# Designing a nanobody against a Micrococcales single-stranded DNA-binding protein

The target was a single-stranded DNA-binding protein from Micrococcales, possibly just one domain of it. The site was a surface of β-strands and adjoining loops that mixed charged side chains with tyrosines and valines.

Target sequence: MSIPTQTCVSGFIVSMGALEQTAKGVHYVRARVGAVAPAGGQIDPGQPVSKVYFDLYVYGDAAERVSRRFRKGDVFLASGRVGHVPATGTVFVAERIGHDAKRTTYRVVRTHQRRQRALHRREVDEQATPSAPGSATASIPAHAGAI

Starting nanobody (VHH): QVQLQESGGGLVAAGGSLRLSCAASGNISSNDVMGWYRQAPGKERELVASILSPDRTEYADSVKGRFTISRDNAKNTVYLAMASLKPEDTAVYYCAAISYEYDPDTGDFYVAEKYWGQGTQVTVSS

Nothing was tested at the bench: all structures and effects on binding are model predictions. Numbering is sequential along each chain, not an antibody scheme. Each design was compared with the parent sequence, meaning the best one up to that point.

## CDR2 position 52 and the CDR3 tyrosines

The first replacement was Leu52→Tyr, at a CDR2 leucine that rested against target Arg30 and Thr88. Predicted affinity decreased. No reliable pose emerged, so it is only a guess that the ring was too bulky for the space.

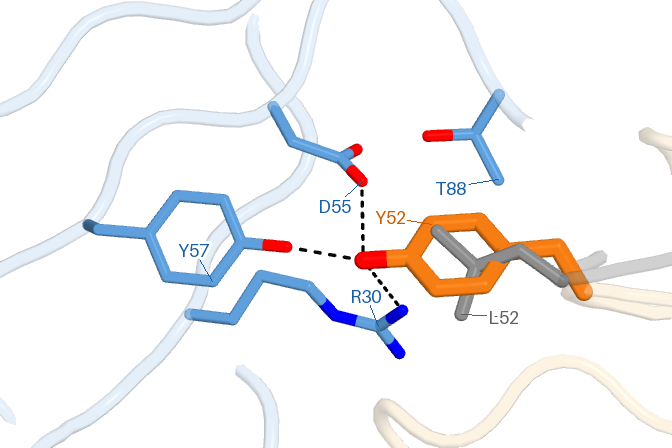
Leu52→Tyr near target Arg30 and Thr88, with the old side chain gray, the new one orange and target residues blue. Dashes in these pictures mark polar contacts in a single prediction; some don't hold up in repeat predictions, and the text doesn't count them.

Tyr102→Asn altered a CDR3 residue that lay against target Tyr59 and Val93 and hydrogen-bonded to Arg81. This design scored far below the parent sequence, and its placement was uncertain. Asparagine can hydrogen-bond, but probably could not replace the ring's broad surface.

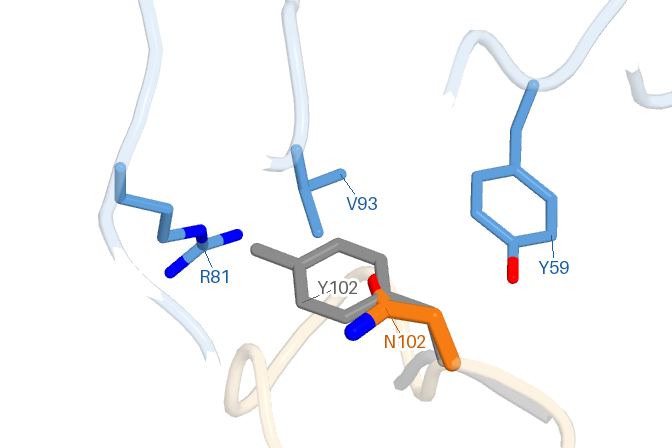
Tyr102→Asn beside target Tyr59, Arg81 and Val93.

Nearby, Tyr100→Asp replaced a ring that covered target Val85 and Pro86. The change was predicted to be very harmful. Again the model found no convincing pose; a small charged group was presumably a poor partner for two nonpolar side chains.

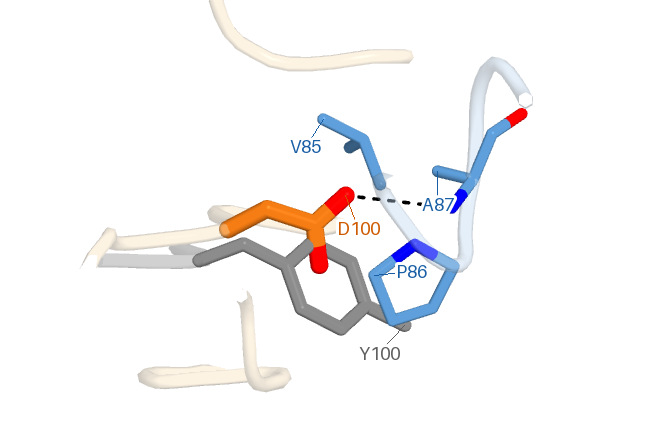
Tyr100→Asp beside target Val85, Pro86 and Ala87.

Tyr102→Trp returned to the tyrosine facing target Tyr59, Arg81 and Val93. Predicted affinity increased, and this became the parent sequence. The indole gave up the hydrogen bond but packed against all those residues, suggesting that broad aromatic contact mattered more. Elsewhere, binder Glu58 took over from Ser50 in hydrogen-bonding to the target's Ala87 backbone.

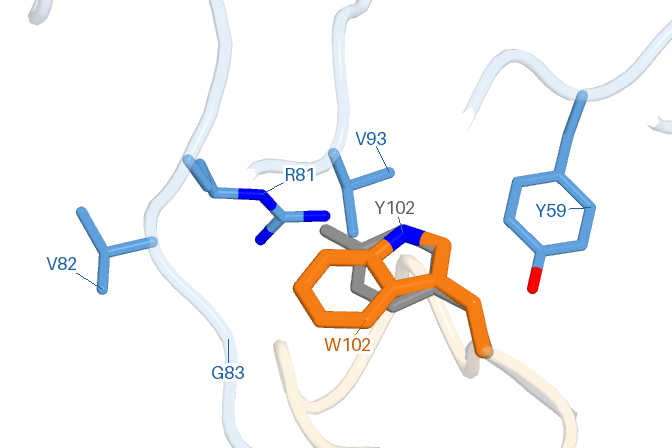
Tyr102→Trp among target Tyr59, Arg81 and Val93.

## Around target Arg30, Arg32 and Thr88

Arg56→Asn changed a CDR2 residue that touched target Thr88, hydrogen-bonded to its backbone and pressed against the like-charged Arg32. The design ranked level with the parent sequence and was not kept. Asn56 still touched Thr88 and hydrogen-bonded to target Asp55, while the binder's own Asp55 lost its salt bridge to target Arg32. Relief of repulsion may have balanced the lost bonds.

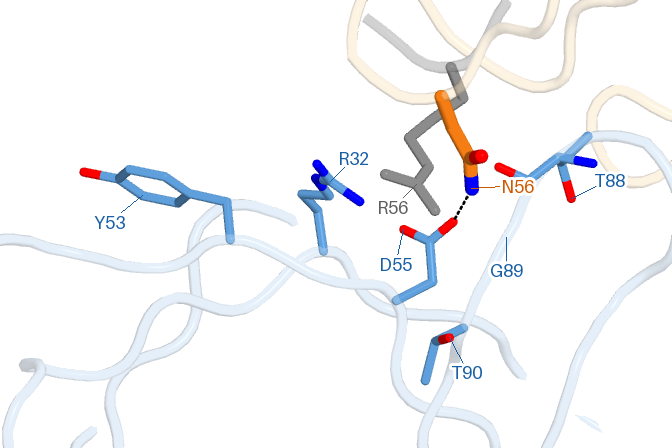
Arg56→Asn near target Arg32, Asp55 and Thr88.

In CDR1, Val33→Tyr enlarged a residue that only grazed the target from Val85 to Thr88. It ranked lower. The tyrosine contacted Val85 and Thr88 and hydrogen-bonded to the latter, but binder Leu52 lost its hold on Thr88. The ring may have displaced a more useful contact.

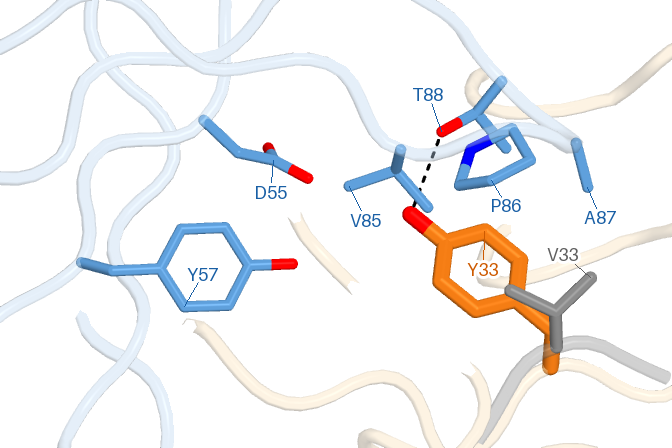
Val33→Tyr alongside target Val85, Pro86, Ala87 and Thr88.

Leu52→Thr shortened the side chain lying against target Arg30 and Thr88. Predicted affinity fell sharply, and no dependable pose was found. Taken with the tyrosine result, this suggested a need for a medium-sized nonpolar residue.

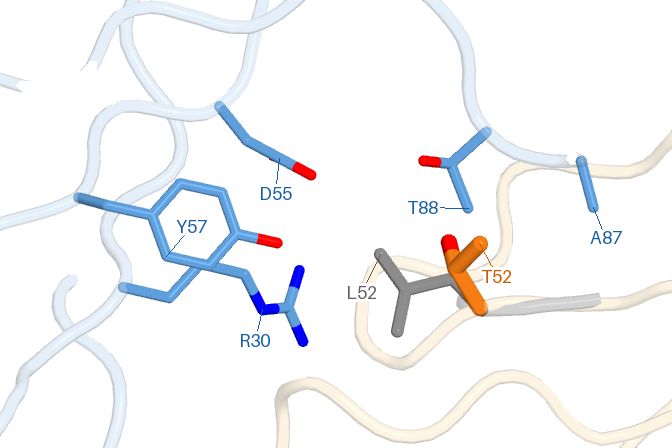
Leu52→Thr, laid onto the earlier design's pose, near target Arg30 and Thr88.

The next design combined Ser53→Asp/Arg56→Asn/Glu113→Tyr. Ser53 had no lasting target contact, Arg56 lay against target Arg32 and Thr88, and Glu113 brushed target Ala23. It scored above the parent sequence, and all three replacements were carried forward.

Asp53 formed a salt bridge with target Arg30, despite sitting near the like-charged target Asp55. Asn56 behaved as before, again with loss of the binder's salt bridge to Arg32, and Tyr113 made no stable contact. Since Asn56 alone had been neutral, the new salt bridge is a plausible explanation, but Asp53 was never tested separately.

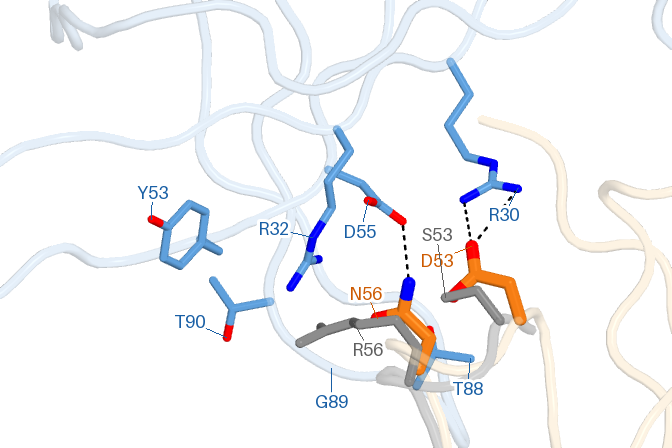
Ser53→Asp and Arg56→Asn near target Arg30, Arg32, Asp55 and Thr88.

## The Arg81 patch and the interface rim

Trp102→Leu swapped out the indole that spanned target Tyr59, Arg81 and Val93. The design ranked far lower. Leucine reached Tyr59 and Val93 but not Arg81, and the backbone hydrogen bond to Arg81 shifted from binder Pro104 to Gly107. Hydrophobicity alone was apparently not enough; a flat ring can also lie along an arginine side chain.

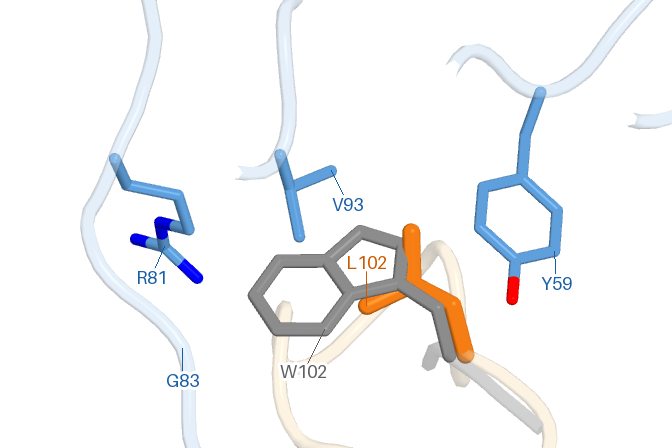
Trp102→Leu among target Tyr59, Arg81 and Val93.

Glu58→Lys reversed the charge of a CDR2 residue resting on target Ala87. This was predicted to be helpful and gave the new parent sequence. Lysine rested on the same alanine, so the contacts did not explain the gain.

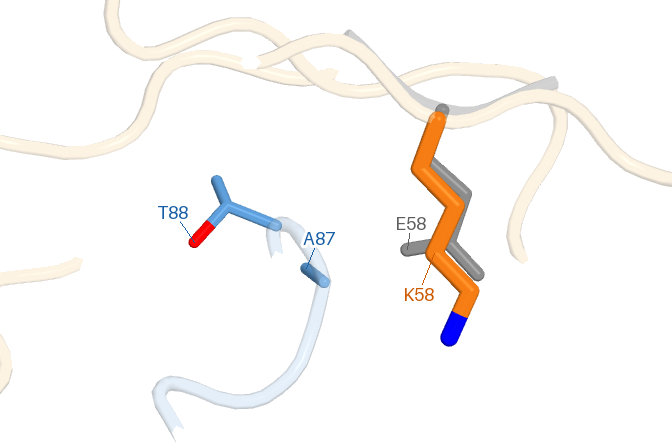
Glu58→Lys beside target Ala87 and Thr88.

Asp105→Gly removed a CDR3 side chain with no persistent target contact. It was predicted to be harmless but no better, and was dropped. Glycine made no contact either, consistent with a position outside the interface.

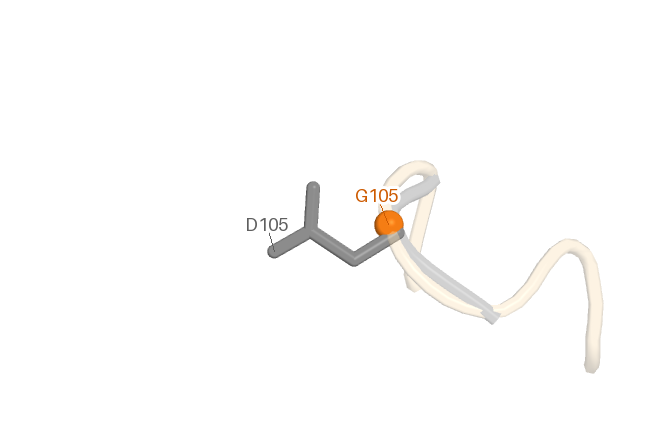
Asp105→Gly, with no target residue close enough to be drawn.

## CDR2 and CDR3 together

In Val33→Ile/Asn56→Arg/Trp102→Leu, the old valine touched target Thr88, the asparagine target Asp55 and Thr88, and the tryptophan target Tyr59, Arg81 and Val93. Predicted affinity decreased steeply. Ile33 added contact with Ala87, and Arg56 paired with target Asp55 but approached the positive Arg30 and Arg32. Binder Asp53 lost its salt bridge, and Leu102 again missed Arg81. Leu102 had caused a large drop by itself, so the other replacements could not be judged.

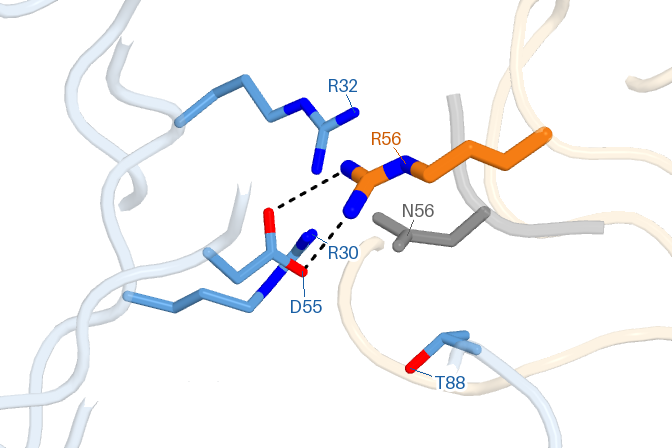
Asn56→Arg, from the three-replacement design, near target Arg30, Arg32, Asp55 and Thr88.

Asn56→Arg/Trp102→Pro/Pro104→Phe changed the same asparagine and tryptophan, plus a proline whose backbone hydrogen-bonded to target Arg81. The combination scored far below the parent sequence. Arg56 again met both attraction and repulsion, and Pro102 touched only Tyr59. Phe104 kept the backbone bond and reached Tyr59 and Val93. Losing the indole was a likely cause, though not an isolated one.

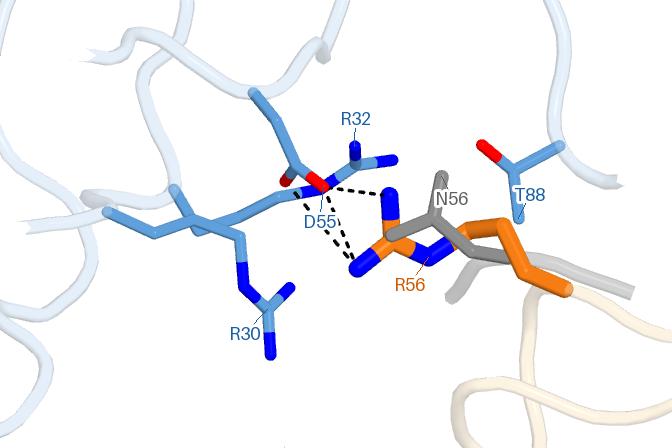
Asn56→Arg, from the design also carrying Pro102 and Phe104, near target Arg30, Arg32, Asp55 and Thr88.

Lys58→Ser/Trp102→Leu/Asp103→Asn involved the lysine on target Ala87, the tryptophan in the Arg81 patch, and an aspartate with no regular partner. This design ranked much lower. Ser58 scarcely reached Ala87, Asn103 found no partner, and target Arg81 lost both the packing from position 102 and the bond to binder Pro104. Leu102 could again have accounted for the drop.

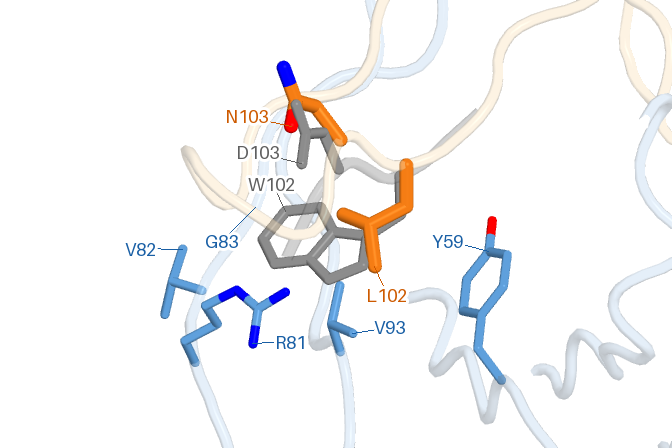
Trp102→Leu and Asp103→Asn near target Tyr59, Arg81 and Val93.

## Neighbors of target Arg81, Arg32 and Glu20

Gly107→Phe added a ring where CDR3 just skimmed target Arg81. Predicted affinity was essentially unchanged, and glycine stayed. Phenylalanine packed against Arg81, but binder Pro104 lost its hydrogen bond there, perhaps an even trade.

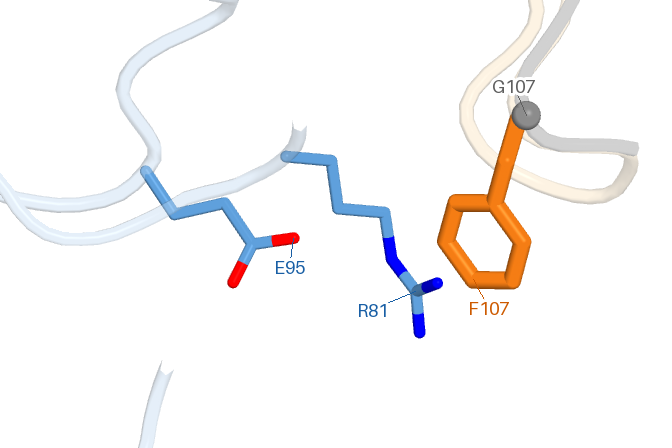
Gly107→Phe near target Arg81 and Glu95.

Asn56→Phe replaced the amide that hydrogen-bonded to target Asp55 and touched Thr88. It was predicted to be strongly harmful. The ring contacted target Arg32, Asp55 and Thr88, while binder Ser50 lost its bond to the Ala87 backbone. Because arginine and asparagine had performed similarly here, the likely problem was covering charged groups without offering hydrogen bonds.

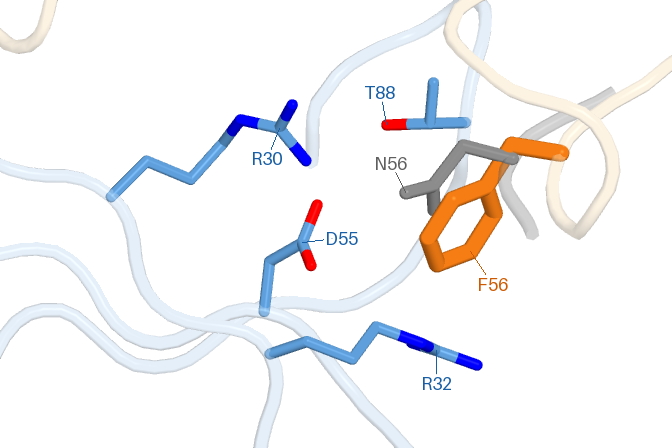
Asn56→Phe among target Arg30, Arg32, Asp55 and Thr88.

On the binder, Asp55→Ser removed a carboxylate that, in this parent sequence, lay against target Arg32 and formed a salt bridge with it. The design scored about the same and was set aside. Serine kept the packing, so the salt bridge seemed to contribute little, perhaps because water competed for it.

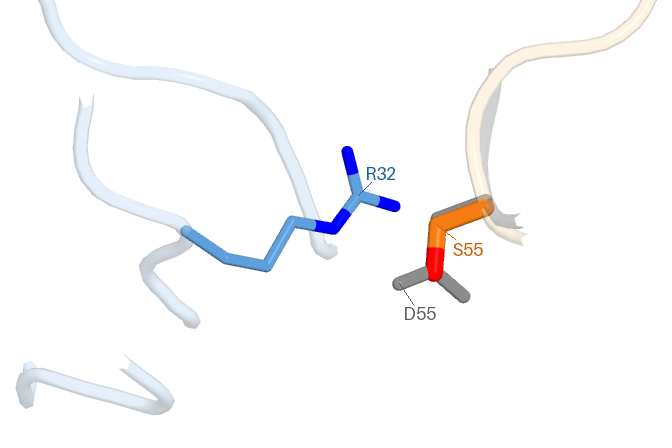
Binder Asp55→Ser beside target Arg32.

Ser29→Gly removed a CDR1 hydroxyl that hydrogen-bonded to target Glu20. The ranking hardly moved, and serine was retained. Glycine made no lasting contact, suggesting that this bond was dispensable.

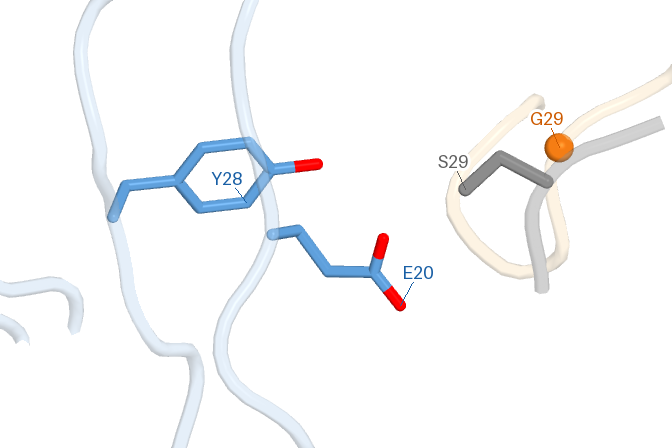
Ser29→Gly near target Glu20 and Tyr28.

## What this target wants from a binder

The best design carried Ser53→Asp/Arg56→Asn/Glu58→Lys/Tyr102→Trp/Glu113→Tyr. It ranked far higher than the starting nanobody, with a confidently modelled interface.

Best sequence: QVQLQESGGGLVAAGGSLRLSCAASGNISSNDVMGWYRQAPGKERELVASILDPDNTKYADSVKGRFTISRDNAKNTVYLAMASLKPEDTAVYYCAAISYEWDPDTGDFYVAYKYWGQGTQVTVSS

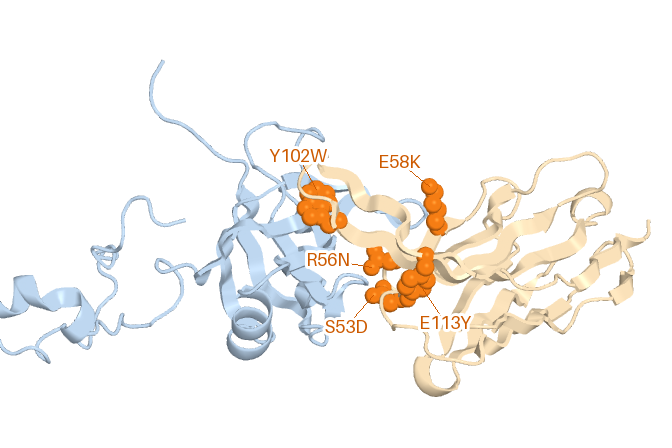
The final complex, with the target pale blue, the binder pale orange and side chains that differ from the start as orange spheres.

In CDR3, the predictions favor a large aromatic at 102, preferably tryptophan, against target Tyr59, Arg81 and Val93, and they favor keeping Tyr100 over target Val85 and Pro86. Binder Phe109 also packed broadly, including on target Tyr57, Val85 and Val91, but was never varied. Nor was binder Asn31, which hydrogen-bonded to target Tyr28 and Arg30.

In CDR2, they favor leucine at 52 against target Arg30 and Thr88, a hydrogen-bonding side chain at 56 near target Asp55, and lysine over glutamate at 58. An aspartate at 53 facing target Arg30 looks useful, though it was tested only in combination. Binder positions 29, 55, 105 and 107 each tolerated the replacement tried.

The predictions argue against a nonaromatic residue at 102, aspartate at 100, tyrosine or threonine at 52, and rings at 33 or 56, where added contacts came with lower predicted affinity.